# Antibody replacements at the surface of an 8-oxo-dGTP diphosphatase

The target is an 8-oxo-dGTP diphosphatase from Sporomusa, possibly a single domain of it: MKEVVAGLIKKNNKLLITRRTFPPELNGKWEFPGGKIEKNETPQQGLEREIFEELSMRVCAREHFMSVRHQHSRGPINLLFYWAEWVEGDAVLTDHDMFAWVDIHELNQYDLAPADAAVAQSLQIVSE

The starting binder is an antibody Fv: VH: QVQLQQSRAELARPGASVKMSCKASGYGSSKAIIQWVKQRPGQALEWIGYINMAVDYAKNNQKFKDKATLTADKSSSTAYMQLSSLTSDDSAVYYCARKLLVYVYWGQGTTLTVSS VL: DIVLTQSPAILSVTPGDSVSLSCRASQSDDDDFHWYQQRSHESPRLLITYVEYRMSGIPSRFSGNGSGTDFTLNINSVETEDFGMYFCQQDLNRRWTFGGGTKLEIK

Predicted starting complex, target first:
Amino acid sequence: MKEVVAGLIKKNNKLLITRRTFPPELNGKWEFPGGKIEKNETPQQGLEREIFEELSMRVCAREHFMSVRHQHSRGPINLLFYWAEWVEGDAVLTDHDMFAWVDIHELNQYDLAPADAAVAQSLQIVSE
Amino acid sequence: QVQLQQSRAELARPGASVKMSCKASGYGSSKAIIQWVKQRPGQALEWIGYINMAVDYAKNNQKFKDKATLTADKSSSTAYMQLSSLTSDDSAVYYCARKLLVYVYWGQGTTLTVSS
Amino acid sequence: DIVLTQSPAILSVTPGDSVSLSCRASQSDDDDFHWYQQRSHESPRLLITYVEYRMSGIPSRFSGNGSGTDFTLNINSVETEDFGMYFCQQDLNRRWTFGGGTKLEIK
Repeated sequence: MKEVVAGLIKKNNKLLITRRTFPPELNGKWEFPGGKIEKNETPQQGLEREIFEELSMRVCAREHFMSVRHQHSRGPINLLFYWAEWVEGDAVLTDHDMFAWVDIHELNQYDLAPADAAVAQSLQIVSE
Repeated sequence: QVQLQQSRAELARPGASVKMSCKASGYGSSKAIIQWVKQRPGQALEWIGYINMAVDYAKNNQKFKDKATLTADKSSSTAYMQLSSLTSDDSAVYYCARKLLVYVYWGQGTTLTVSS
Repeated sequence: DIVLTQSPAILSVTPGDSVSLSCRASQSDDDDFHWYQQRSHESPRLLITYVEYRMSGIPSRFSGNGSGTDFTLNINSVETEDFGMYFCQQDLNRRWTFGGGTKLEIK
């Protein structure tokens, strides 16, 4: 089973989300940014590296928040959501066409991918 | 219009160094991630590494760690690759490429000939 | 490190034939597999992205499929413009791996 890490990246009490254009069924869906964990990486190391490579930002990964199992047409994926703090850099888009910094309570205004929507609901419950 | 324009063909002697360029234009060109690829005549494509211009960060294929140095000039949206200690094995066409979303844009290639 | 093994190395066909090109990965199971065409003296051209998605402008006679470690590029009714080299590629966190290529040539 593939493991993908995603970041709940905090800057000024807002979280970063990015909008996908691919595959076609996810076109226009928003997600918390992340990527695949490499061999010999912790999820936190993978998150920090992926955000640097994908968005040209430095973040400091923190603790695990939750995991979501997702059945993909090519097999199951385990999505690991970790807290992270923004350190430096403005997001530079390569794999996504938009980004936004969003208050937790406003995440429901965005068309989130299914797993990310479940995470957003959990975030709103935990934050009161 | 995303485009990559590479520098002209090079002729060099064994033991020398050359530095070739890849100028990016279009959306986000000053912050692009530029891939470098080697192809000897009649042979496969071989990944050399990439440079992330936004943060001046390069990652090399381990095979090319001591051969290729990847740099960039963000203000001119230009990536550079320096090849050192040239041998005949370095004679090849060198491509730069950029992935943006699902699209991959290729430069026209720079031919390097290393001859005695 | 991932190794991509393409077969056959050379595929000799007559225009109108249908063919399949194989690419096998040394490690399972990343859908970041792509197919490129390279005609003589040209830069590579992306045909198929993420195993099965045909790029805009690519004729419908090209298709891709596969899973795990085994991937296939199909060309239905080869046309004369299709002769050349075909490479599979994996993109793992911006690190690229290419297969050795299959030369599609006229019989």

Binder residues carry the prefix HC (heavy chain) or LC (light chain), while unprefixed residues belong to the target. Numbering runs sequentially along each chain. All structures and binding outcomes here are computer predictions, not measurements.

The site mixes charged and nonpolar patches. At the start, CDR-H2 rests against helix residue F52 and nearby S56, while CDR-H3 follows the loop from T94 to H96 and shares F22 with CDR-L2. Acidic LC residues meet K36 and R74, and arginines in CDR-L3 meet E38 and D95. Each mutant is built on the current lead, initially the starting Fv, and compared with it.

## Mutant 1: HC Y57W and HC A58T

Both replacements lie in CDR-H2, where HC Y57 packs against F52 and HC A58 has no stable target contact.

The pair is predicted to improve binding and becomes the current lead. HC W57 still meets F52, and HC T58 makes no lasting contact. A larger ring could cover the phenylalanine better, or threonine could influence the loop's shape, but the contacts do not distinguish these possibilities.

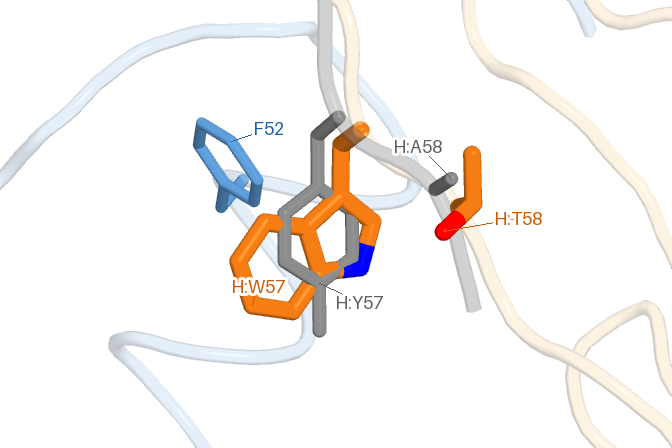
HC Y57W and HC A58T near F52, with old side chains in gray, new ones in orange and target residues in blue. The close-ups each come from a single predicted structure, whose polar contacts are dashed; some don't hold up in repeat predictions, and the text doesn't count them.

## Mutant 2: HC I33L and LC V51Y

HC I33 in CDR-H1 only grazes E53 and T94. LC V51 in CDR-L2 lies against R74.

Predicted affinity is essentially unchanged, so the current lead stays. HC L33 has no consistent contact, LC Y51 packs against R74, and LC D31 loses a salt bridge to that arginine. Any benefit from the aromatic ring may be offset by this loss.

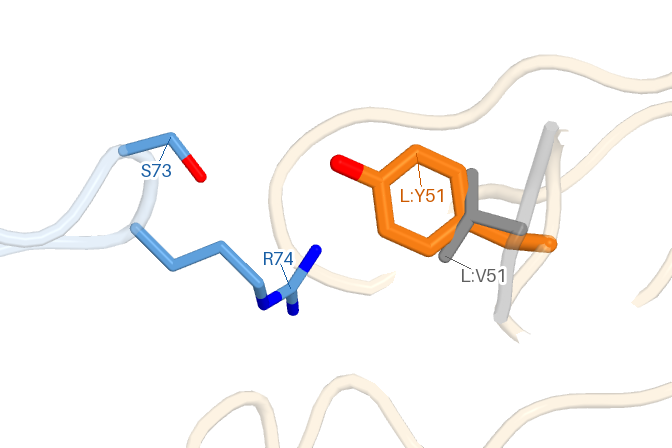
LC V51Y beside target S73 and R74.

## Mutant 3: HC V102T and LC R94N

HC V102 in CDR-H3 touches F22. LC R94 in CDR-L3 forms salt bridges with E50, E53 and D95 and packs against E53 and E54.

This mutant comes out far behind in the prediction and is dropped. No reliable bound arrangement emerges, so its contacts cannot be read. Losing a positive charge among carboxylates could be costly, as could placing a hydroxyl beside a phenyl ring.

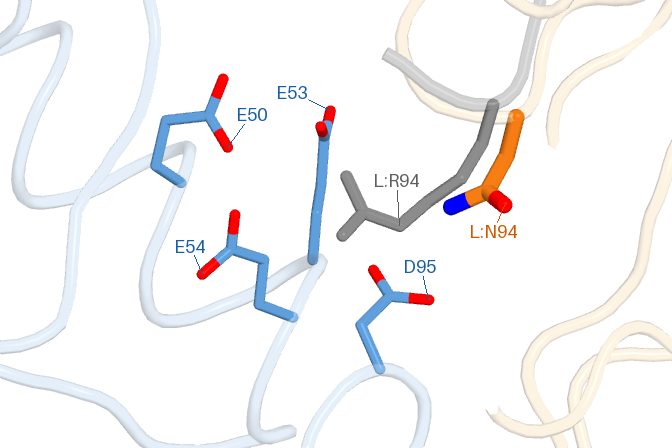
LC R94N with target E50, E53, E54 and D95.

## Mutant 4: HC G28N and LC N93H

HC G28 in CDR-H1 makes no regular contact with the target, while LC N93 in CDR-L3 hydrogen bonds to E38.

The combination is computed to be favorable, and both replacements are carried forward. HC N28 brushes V92. LC H93 packs against K36, E38 and R49 and hydrogen bonds to R49 and E50. An imidazole offers a flat face together with donor and acceptor atoms, which plausibly suits this patch of mixed charge, although neither replacement is tested alone.

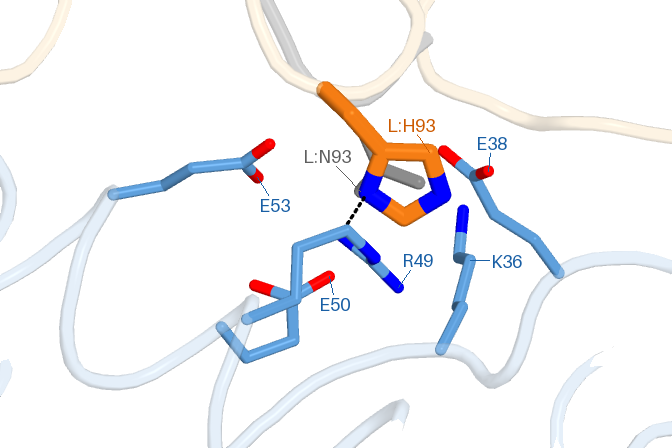
LC N93H among target K36, E38, R49, E50 and E53.

## Mutant 5: LC Y50F and LC R94T

LC Y50 in CDR-L2 rests on F22. In the current lead, LC R94 hydrogen bonds to T94 and pairs with D95.

Predicted affinity is much lower, and the mutant is set aside. The model cannot place it on the target with confidence. Phenylalanine preserves the ring, whereas threonine has neither the reach nor the charge of arginine, so suspicion falls mainly on LC R94T.

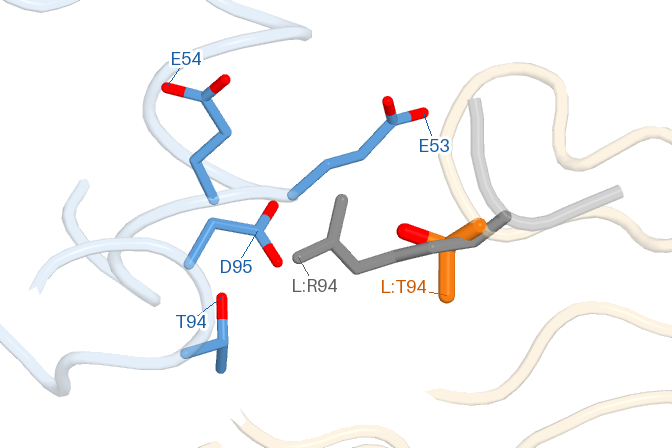
LC R94T near target E53, E54, T94 and D95.

## Mutant 6: LC D32N and LC Y50Q

LC D32 in CDR-L1 forms a salt bridge with K36, and LC Y50 packs against F22.

Together the replacements are predicted to impair binding severely, and neither is kept. LC N32 scarcely reaches K36, and LC D29 takes over from LC D30 in pairing with that lysine. LC Q50 still touches F22 and adds a hydrogen bond involving backbone with R74, while HC L101 picks up D97. These additions apparently cannot make up for removing a charge and an aromatic ring.

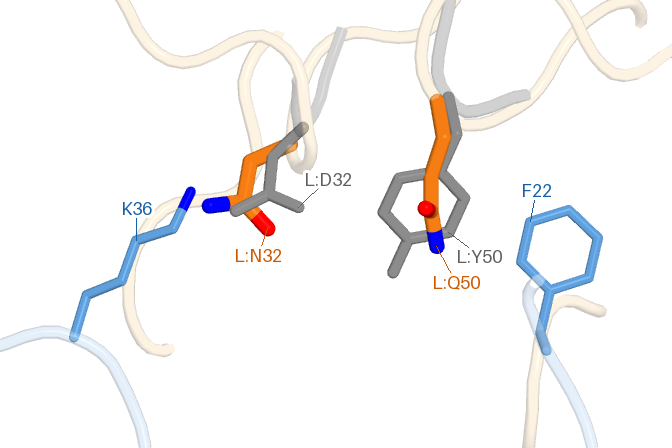
LC Y50Q and LC D32N with target F22 and K36.

## Mutant 7: HC W57Y and HC Y103E

HC W57, which contacts F52, returns to tyrosine. HC Y103 in CDR-H3 has no persistent target partner.

The prediction shows little difference, and the current lead is retained. HC Y57 packs against F52, and HC E103 finds no partner either. Both rings seem able to serve F52, and the added charge probably sits too far from the target to matter.

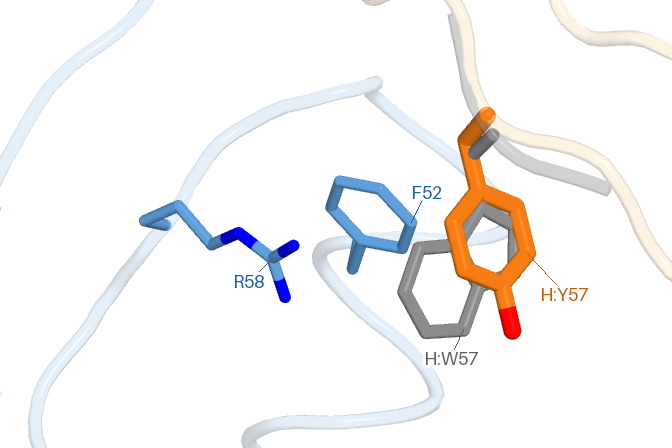
HC W57Y with target F52 and R58.

## Mutant 8: HC S29A and HC W57Y

HC S29 in CDR-H1 has no steady contact, and HC W57 lies against F52.

Computed binding stays about level, so neither replacement is adopted. HC A29 remains uninvolved and HC Y57 holds the F52 contact. Elsewhere, LC H93 trades packing on K36 for a hydrogen bond to E38. The result suggests that the serine hydroxyl contributes little.

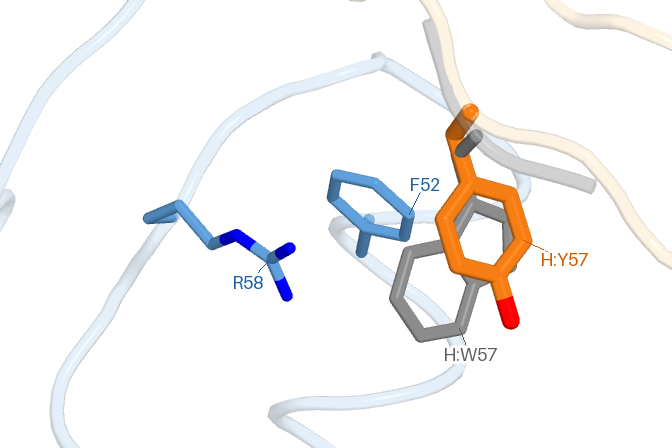
HC W57Y beside target F52 and R58.

## Mutant 9: LC Y50F and LC Y53F

Both CDR-L2 tyrosines pack against F22, and LC Y53 also touches P24.

The double replacement is computed to be unfavorable and is discarded. The phenylalanines keep the same partners, so the contacts do not explain the decline. One or both hydroxyls may help through solvation or loop structure. The penalty is smaller than in mutant 5, which also carries LC Y50F, supporting a role for LC R94T there.

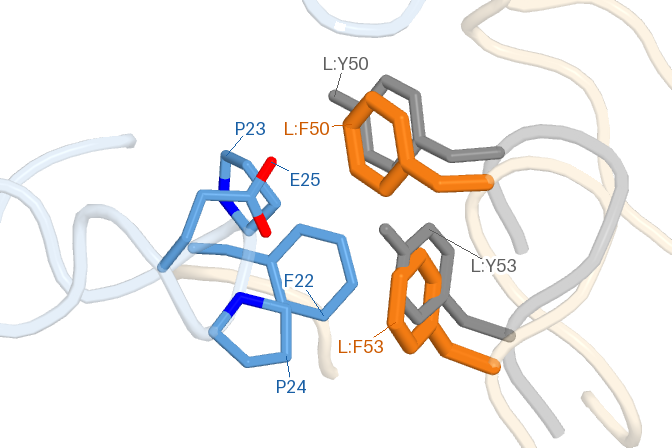
LC Y53F and LC Y50F alongside target F22, P23, P24 and E25.

## Mutant 10: HC Y27L and LC R95Y

HC Y27 in CDR-H1 makes glancing contact with L93. LC R95 in CDR-L3 forms a salt bridge with E38.

In the prediction this pair falls far behind, leaving the current lead in place. Neither new residue holds a target contact, though HC L101 gains one with D97. The lost salt bridge is the likelier cause, but HC Y27 could also support its own loop.

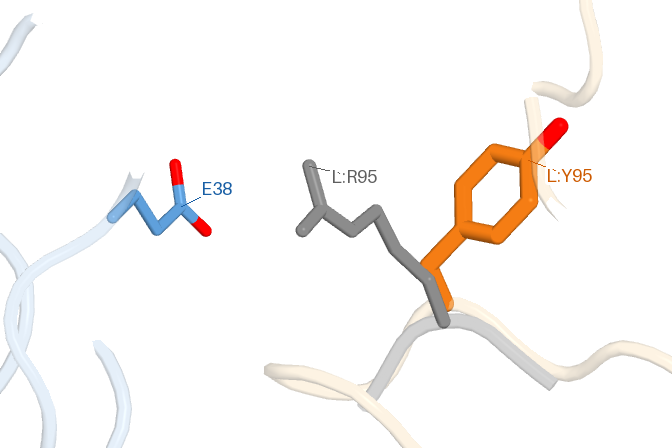
LC R95Y near target E38.

## Mutant 11: LC Y53F and LC R94I

LC Y53 covers F22 and P24, while LC R94 bonds to T94 and D95.

Predicted affinity is sharply lower, and the mutant is not retained. LC F53 keeps its partners and adds P23, but LC I94 only packs against E53. LC H93 loses its packing on R49, and LC D30 gains a salt bridge to K2. Since LC Y53F also appears in the milder mutant 9, putting a hydrocarbon among acidic residues probably accounts for much of the loss.

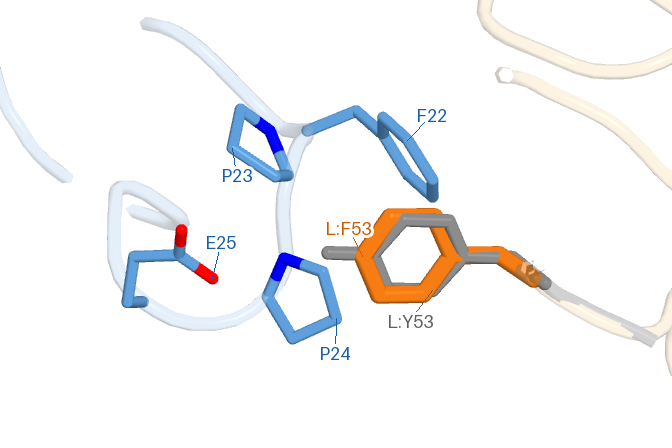
LC Y53F with target F22, P23, P24 and E25.

## Mutant 12: HC I33T and HC N52M

HC I33 lightly touches E53 and T94. HC N52 in CDR-H2 hydrogen bonds to S56.

This mutant comes out ahead in the prediction and becomes the current lead. HC T33 has no stable contact, while HC M52 packs against F52, E53 and S56. LC R94 also gains packing on E53. Flexible methionine may fit the end of the helix well enough to outweigh the lost hydrogen bond, though HC I33T could contribute too.

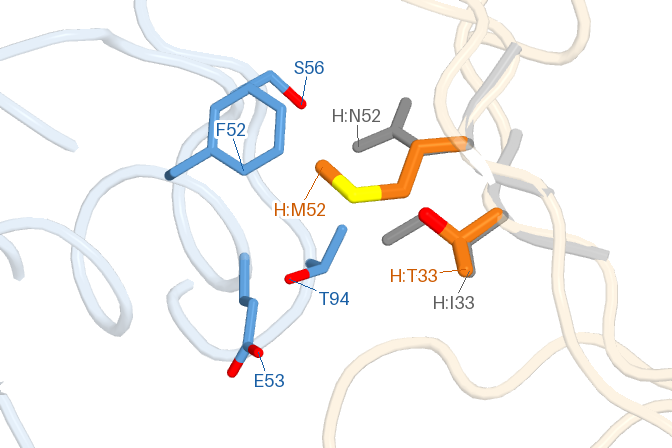
HC N52M and HC I33T with target F52, E53, S56 and T94.

## Mutant 13: HC D56S and HC W57Y

In CDR-H2, HC D56 lacks a regular target contact and HC W57 packs against F52.

The predicted effect is roughly neutral, and the current lead stands. HC S56 makes no lasting contact, and HC Y57 meets F52. The contacts of LC D29 with K2 and LC V51 with R74 disappear at no evident net cost. Tyrosine has now matched tryptophan alongside several different replacements, so the gain in mutant 1 cannot simply be credited to the larger ring.

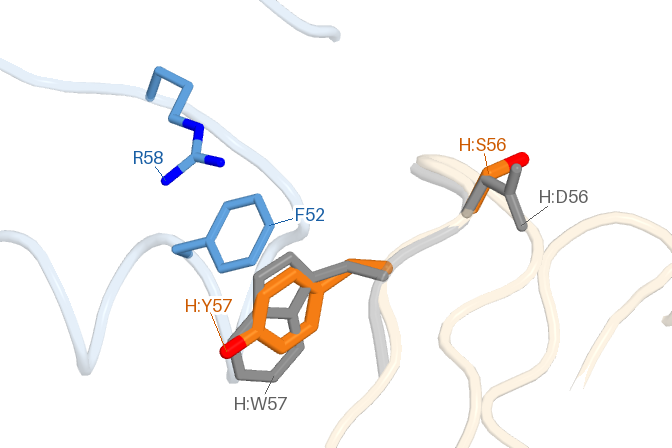
HC W57Y and HC D56S near target F52 and R58.

## Mutant 14: HC M52H and HC V102I

HC M52 lies across F52, E53 and S56, and HC V102 touches F22.

The pair is computed to be strongly unfavorable and is dropped. HC H52 hydrogen bonds to S56 and the backbone of F52 and E53, while still packing against E53 and S56. HC I102 stays on F22, and LC D31 loses a salt bridge with K36. These contacts offer no clear explanation. Burying a rigid polar ring may cost more than its bonds return, or isoleucine may crowd F22.

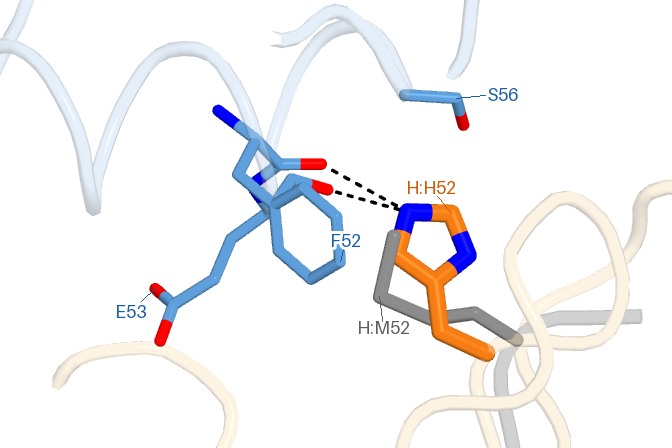
HC M52H with target F52, E53 and S56.

## Mutant 15: LC Y53N and LC R94H

LC Y53 packs against F22 and P24. LC R94 now pairs with E53 and D95, packs against E53 and hydrogen bonds to its backbone.

These replacements are predicted to impair binding greatly, and neither is carried forward. LC N53 touches only F22. LC H94 keeps the packing and backbone bond but loses both salt bridges, as expected for a shorter, mostly neutral side chain. Although LC H93 gains packing on E50, LC D31 and LC D32 lose their bridges to K36, and LC V51 leaves R74. The disturbance therefore seems to spread across the light chain interface.

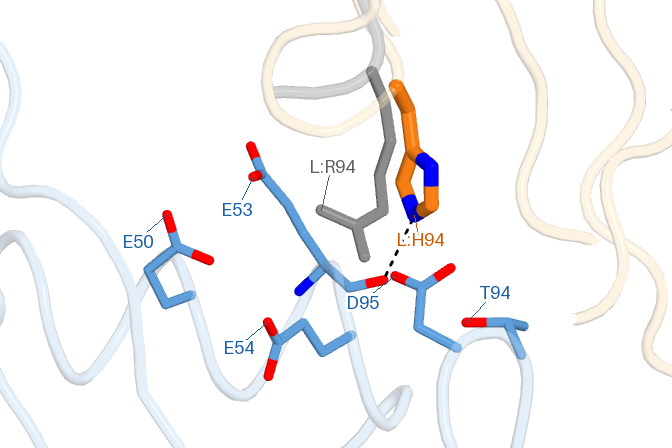
LC R94H among target E50, E53, E54, T94 and D95.

## The best design and what the target favors

Mutant 12 is the best design overall, with a confidently modelled interface and much higher predicted affinity than the start. It carries HC G28N, HC I33T, HC N52M, HC Y57W, HC A58T and LC N93H.

Its sequence is: VH: QVQLQQSRAELARPGASVKMSCKASGYNSSKATIQWVKQRPGQALEWIGYIMMAVDWTKNNQKFKDKATLTADKSSSTAYMQLSSLTSDDSAVYYCARKLLVYVYWGQGTTLTVSS VL: DIVLTQSPAILSVTPGDSVSLSCRASQSDDDDFHWYQQRSHESPRLLITYVEYRMSGIPSRFSGNGSGTDFTLNINSVETEDFGMYFCQQDLHRRWTFGGGTKLEIK

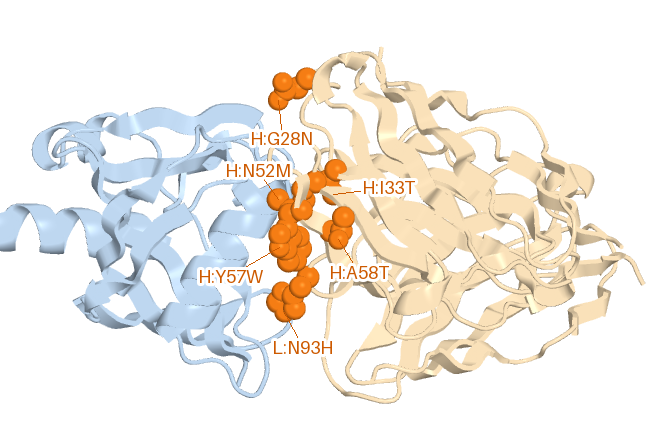
The whole final complex, with the target in pale blue, the binder in pale orange and side chains that differ from the start as orange spheres.

The predictions favor matching each charged patch with its opposite: LC R94 for E53 and D95, LC R95 for E38, LC D30, LC D31 and LC D32 for K36, and LC E52 for R74. LC H93 suits the mixed patch around R49 and E50. The evidence is strongest for LC R94, since every mutant that replaces it falls far behind, though always with a second replacement present.

On the less polar surfaces, the predictions favor HC M52 and either tryptophan or tyrosine at HC position 57 against F52. Around F22, they favor keeping HC V102, LC Y50 and LC Y53. HC L100 and HC L101 hold the loop around T94 but are untested.

The modelled outcomes argue against neutralizing the salt bridges of CDR-L1 and CDR-L3, removing both CDR-L2 hydroxyls, or assuming that extra hydrogen bonds will repay lost packing. Variation appears better tolerated at HC positions 29, 56 and 103, which make no steady contact with the target.